# Nanobody substitutions at the surface of a BON domain-containing protein

The target is a BON domain-containing protein from Burkholderiaceae, or possibly one domain of it. Its arginine-rich site spans strands, a helix and the following loop.

Target sequence: MTTENDMERIAVSANYEAVQYGKTVTGHVEFVARVADGSQGYDLTTRAQRAVARRLRVRVADVKILGVMSS

Starting nanobody: EVQLVESGGGVVQPGGSLRLSCAASGFTFSSYGMSWVRQAPGKGPEWVSGIDAEYGDLYYADSVKGRFTISRDNSKNTLYLQMNSLRPEDTALYYCAREDKDEPQDYLKSSQGTLVTVSS

Folding the sequences together gives this model.
Amino acid sequence: MTTENDMERIAVSANYEAVQYGKTVTGHVEFVARVADGSQGYDLTTRAQRAVARRLRVRVADVKILGVMSS
Amino acid sequence: EVQLVESGGGVVQPGGSLRLSCAASGFTFSSYGMSWVRQAPGKGPEWVSGIDAEYGDLYYADSVKGRFTISRDNSKNTLYLQMNSLRPEDTALYYCAREDKDEPQDYLKSSQGTLVTVSS
């Protein structure tokens, strides 16, 4: 179980395809993810989908993440 | 009932800094993502920054990335926006907003906002 003291922040970027006003758009999004120290496997895809939804003002379901990179 | 009350706006010269606060009440603050939205004179609303509830992930519009920092204090039911290296184009009425839990692009915006004016 991860506590607040074990969390760290990492930079994440993701390429996406989304539907905005009935048209397909592509782009990239960057956000700062808070992740557990020493943790393997955290689902950044859903978190990136939600980041794109915020940025483009689109539904989460209308976003497809094509790739995720973290540093 | 949901209330969001902003403060901290003012007049500042280019290159200056301001810290905005948003006091929230009427809902479980820690359960909702929160955002800052601004509206410049003669323009439509522009999403500026967000912070989610589940992970505390931070999101920024390209126009403010590296200059603005969003944060929250769940024990004080307060959202913050630290704005550094301010530019004239940051002049706007700034609103805080509570995101929908399932669709973060949908939000409940406050009605008042706090005015930030950046001018020489």

Binder CDR2 lies against the target's E30–R34 strand and R47–R55 helical face, while CDR3 reaches from the helix to the target's R57–V60 loop. Structures and outcomes are computed rather than measured, with each effect inferred from the predicted interface. Every step modifies the reference, meaning the best binder so far, and is compared with it. Numbering is sequential along each chain, without an antibody scheme.

## CDR3 at the target loop and CDR2 at the strand

Step 1 introduces G56D+E103T+Q105Y, and predicted affinity falls sharply. In CDR2, D56 gains a salt bridge to target R34. In CDR3, T103 and Y105 still touch the target loop but lose the hydrogen bonds to its backbone at R57, V58 and V60, which plausibly outweighs that gain.

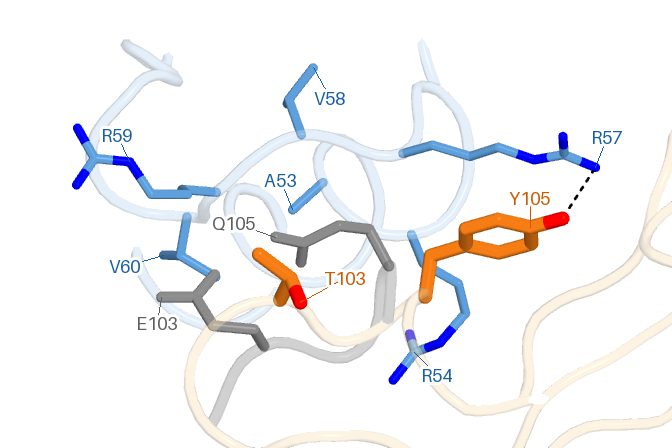
Q105Y and E103T near target R57–V60, with old side chains gray, new ones orange and target residues blue. Dashes in these pictures mark polar contacts in a single prediction; the discussion ignores those that don't recur across predictions.

Step 2, P104R+Q105F, gives a much poorer predicted binder. Binder P104 rests against target R50, R54 and V60, whereas arginine sits near target R59, where repulsion is likely. Phenylalanine lacks glutamine's hydrogen-bonding amide and only grazes target R57 and V58.

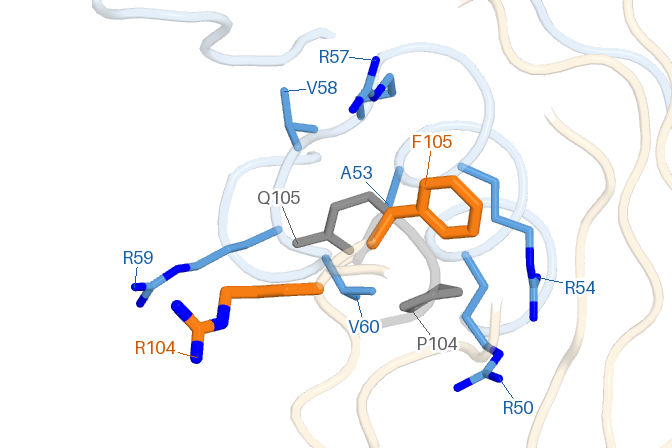
Q105F and P104R beside target R50, R54 and R57–V60.

With G56S+P104E, step 3 comes out far behind in the prediction. No reliable pose emerges, so the new contacts are unknown. In the reference, the G56 backbone bonds to target R9 and P104 lies between the target's helix and loop; replacing glycine and proline may alter the shapes of both CDRs.

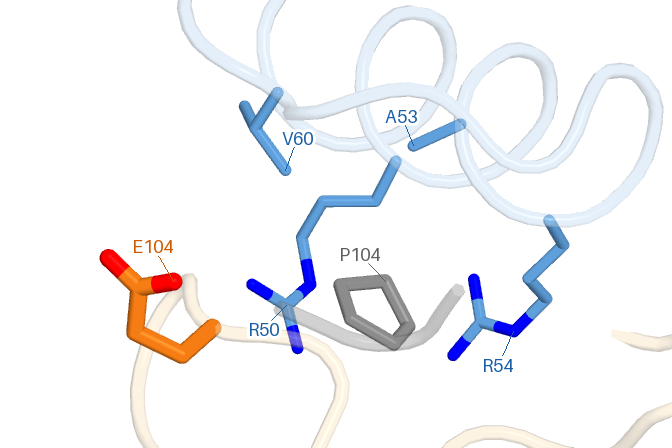
P104E overlaid on the reference pose, with target R50, A53, R54 and V60.

Step 4 makes D57V+L58Y+K101D and scores far below the reference, without a dependable pose. Binder L58 and K101 form backbone hydrogen bonds to target V32 and R50, respectively. Valine cannot reproduce the bonds from binder D57 to target R47 and the R34 backbone, a plausible contributor to the loss.

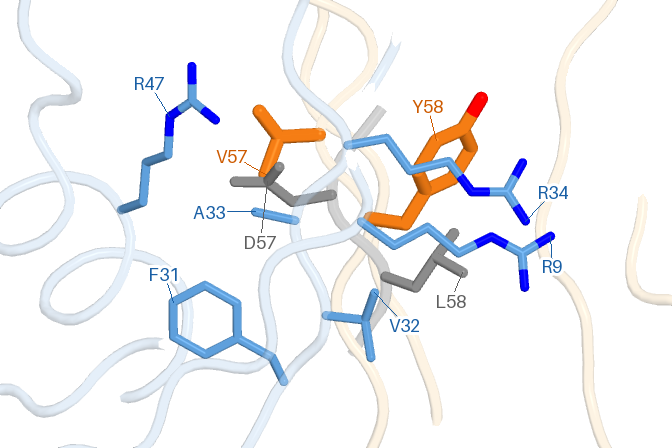
D57V and L58Y with target R9, F31–R34 and R47.

Step 5 combines Y55D+E103D+Q105Y, and predicted affinity falls steeply. Binder D55 trades tyrosine's packing on target R47 for salt bridges to R9 and R34, and binder D103 keeps the bond to target V60. Y105, however, again loses the bonds to the target loop backbone, suggesting that extra charge pairs do not replace them.

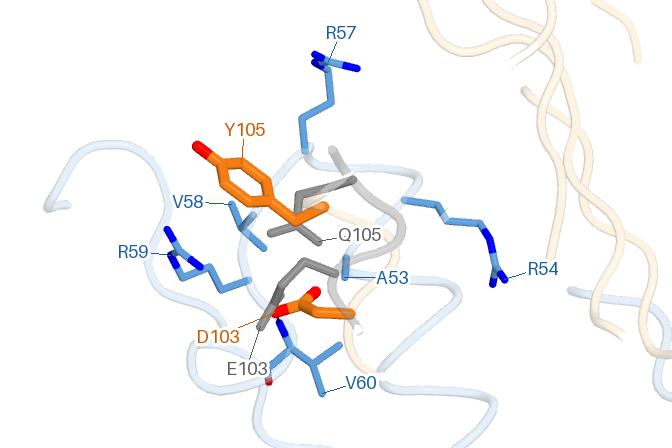
Q105Y and E103D beside target A53, R54 and R57–V60.

## The helical face

Step 6, Y59H+Y107R, yields a better predicted binder and becomes the reference. Histidine retains tyrosine's packing against target F31, A51 and R54 and adds a hydrogen bond to R54. Binder R107 exchanges its predecessor's contacts with target R57 for a bond to the R54 backbone, although it lies near R57's like charge. Binder D52 also gains a salt bridge to target R54, so fuller engagement of that arginine may explain the gain.

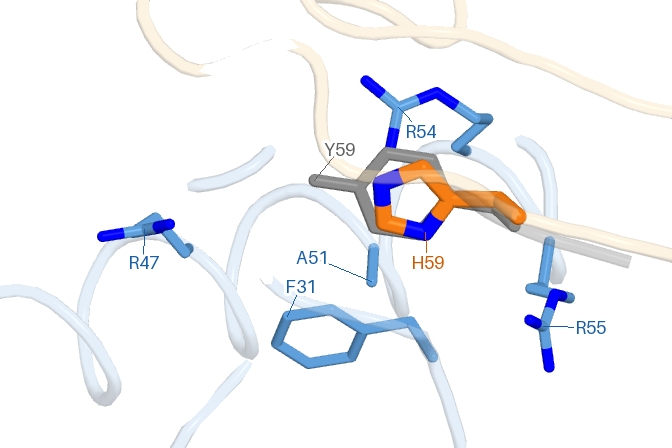
Y59H among target F31, A51, R54 and R55.

In step 7, H59Y+Q105Y+D106T comes out far behind in the prediction. The pose shifts, the restored Y59 lacks the hydrogen bond to target R54, and binder D52 and E99 lose their salt bridges to it. Y105 gives up the bond to target V58, while T106 merely brushes target R57.

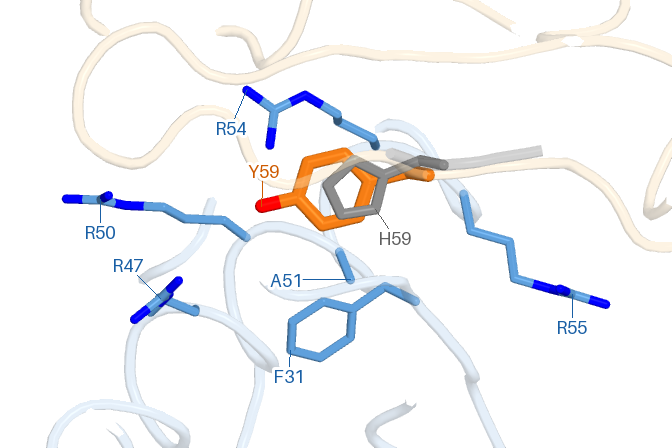
H59Y with target F31, R50, A51 and R54.

Step 8 introduces D52E+Y55L+E103N; predicted affinity rises, and all three substitutions are carried forward. The longer E52 pairs with target R50 as well as R54 and lies against the latter, while L55 preserves the packing on target R47. N103 loses the bond to target V60 and hardly meets the loop. Glutamate's reach is an attractive explanation, but it is not tested alone.

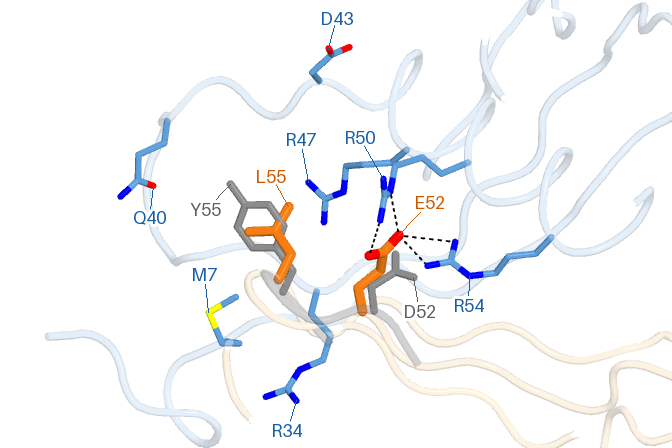
Y55L and D52E near target R34, R47, R50 and R54.

## CDR3 between helix and loop

Step 9, L58M+E99D+P104I, scores far below the new reference and cannot be placed with confidence. Binder L58 had lain against target V32. The shorter D99 may not reach target R54 as E99 does, and isoleucine lacks the ring that probably shapes CDR3 against target R50, R54 and V60.

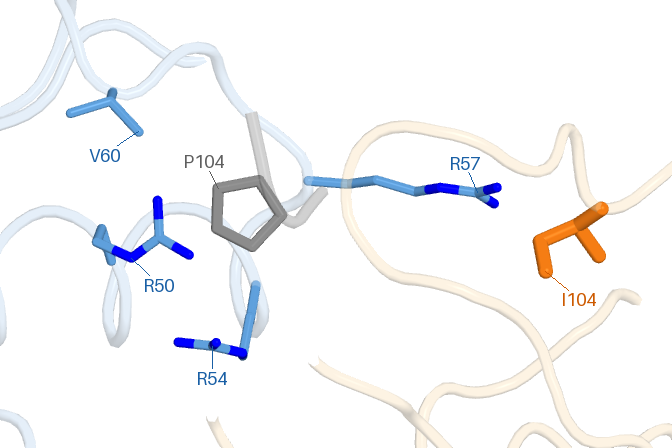
P104I overlaid on the reference pose, with target R50, R54, R57 and V60.

D102G+N103G, in step 10, makes a much poorer predicted binder. Both original residues only skim the target, so their lost contacts explain little. Binder K101 also loses its bond to target R50, and binder Q105 its packing on target A53, suggesting that adjacent glycines loosen CDR3.

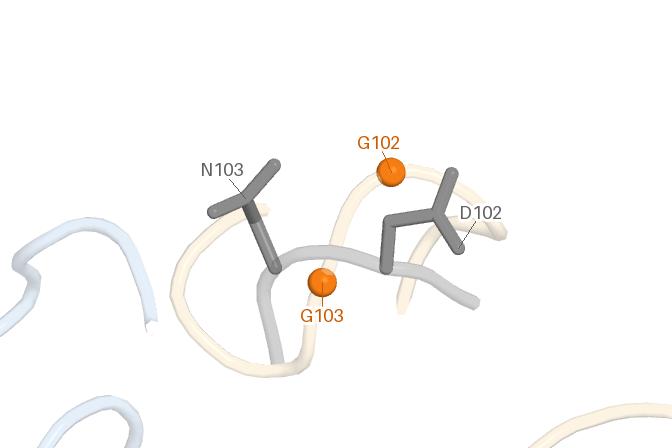
D102G and N103G, with the old binder overlaid on the new pose.

## CDR2 and its neighbors across strand and helix

Step 11 makes E52N+D57E, and predicted affinity falls sharply, leaving no trustworthy pose. Neutral asparagine cannot keep the salt bridges to target R50 and R54. Glutamate preserves the charge at binder position 57 but may be too long for the space by target F31, A33 and R47.

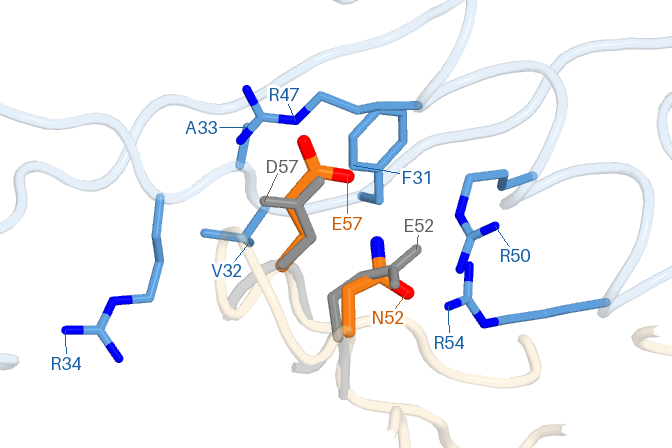
D57E and E52N overlaid on the reference pose, with target F31–R34, R47, R50 and R54.

In step 12, E52G+G56N+D102Y comes out far behind in the prediction, and its placement is uncertain. Glycine removes the carboxylate facing target R50 and R54. Binder G56 and D102 have only marginal target contact, although replacing them could disturb loop shape.

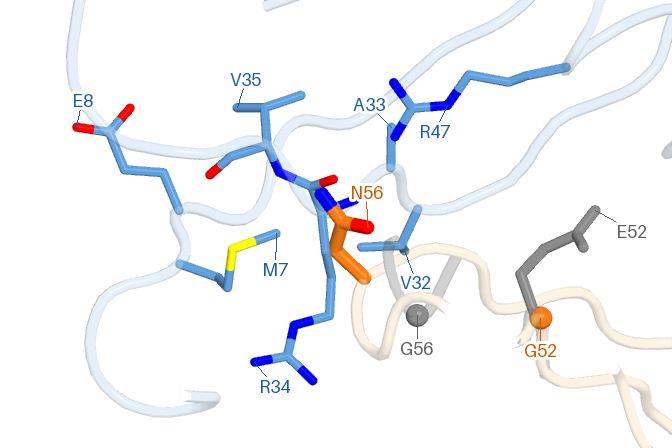
E52G and G56N overlaid on the reference pose, near target V32–V35 and R47.

Step 13, L58V+H59E+R107W, scores far below the reference. The direct contacts do not explain this well: binder V58 keeps leucine's contacts with target V32, E59 forms a salt bridge to target R54, and W107 replaces a like-charge encounter with packing on target R57. The cost may lie elsewhere, as binder Q105 loses its hold on target A53 and the V58 backbone.

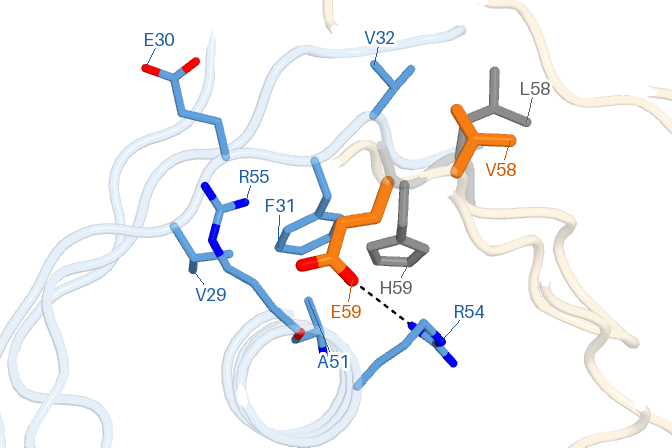
H59E and L58V beside target F31, V32, A51 and R54.

L55R+D102N makes step 14 a far poorer predicted binder, with no reliable pose. Arginine replaces a leucine that rests on target R47, so repulsion is plausible. Removing the charge of binder D102, at the fringe of target R50, may also contribute.

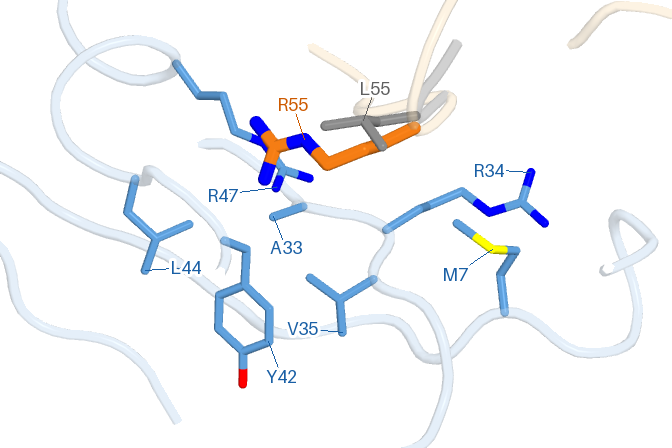
L55R overlaid on the reference pose, near target R34, L44 and R47.

With E52G+G56E+L58Y in step 15, predicted affinity falls steeply. The binder shifts, and E56 now meets target V32 and R55. G52 has no salt bridges to target R50 and R54, and Y58 loses the backbone pairing with target V32, so anchors on both helix and strand are gone.

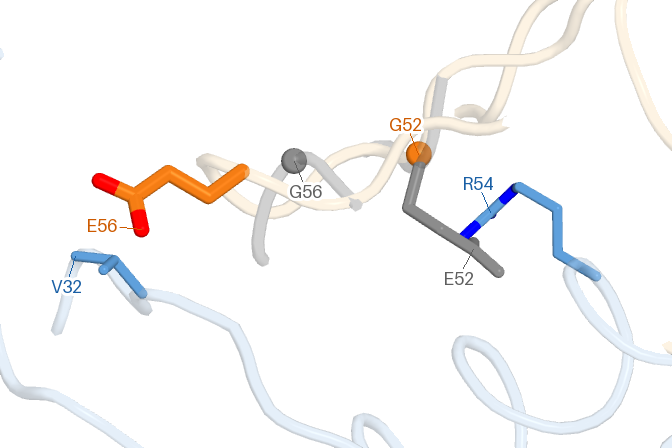
G56E and E52G near target V32 and R54, with the old binder overlaid on the new pose.

Step 16, L55D+N103R+P104R, scores far below the reference and yields no dependable pose. It removes the leucine lying on target R47 and the proline lying on target R50, R54 and V60. The new arginines would probably also face repulsion near target R59.

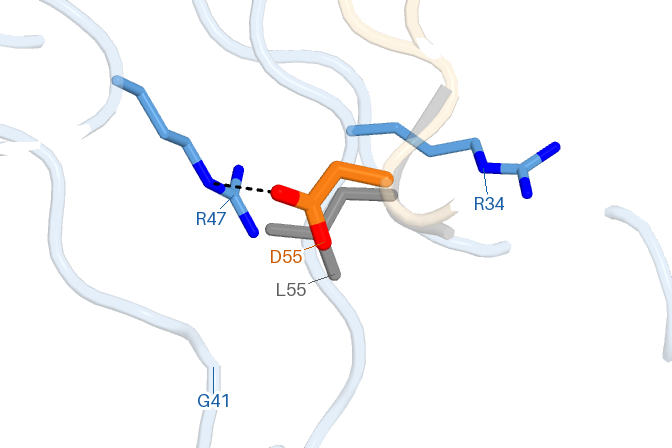
L55D with target R34, G41 and R47.

## The interface as a whole

The best predicted binder is the design from step 8, which differs from the start by D52E+Y55L+Y59H+E103N+Y107R and has a confidently modelled interface.

Final nanobody: EVQLVESGGGVVQPGGSLRLSCAASGFTFSSYGMSWVRQAPGKGPEWVSGIEAELGDLHYADSVKGRFTISRDNSKNTLYLQMNSLRPEDTALYYCAREDKDNPQDRLKSSQGTLVTVSS

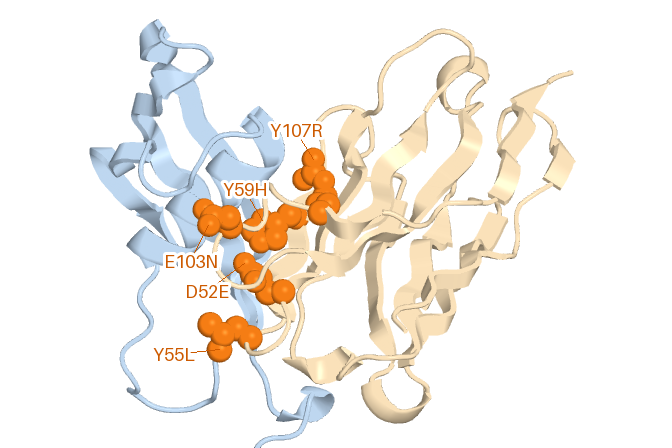
The final complex, with the target pale blue, the binder pale orange and side chains that differ from the start as orange spheres.

No substitution is tested alone, so preferences at individual positions remain inferences. At the target helix, the predictions favor well-placed acids: binder E52 and E99 at target R54, with E52 also reaching R50, and binder D57 at target R47. Binder H59 supplies a ring that both packs and hydrogen-bonds, while W47 and L55 add nonpolar contact. Along the strand, binder L58 pairs with the backbone of target V32, and binder K65 with the charge of target E30. At the target loop, the favored arrangement is a rigid binder P104 followed by Q105, whose amide bonds to the backbone of target V58.

The predictions disfavor combinations that put aromatic residues at binder position 105, arginine at 55 or 104, or glycines at 102 and 103, as well as those that remove the acid at 52 or replace G56, D57, L58 or P104. Adding negative charge is not sufficient on this basic surface: the favored designs combine acids of suitable reach with intact hydrogen bonds to the target backbone at V32, R34 and V58.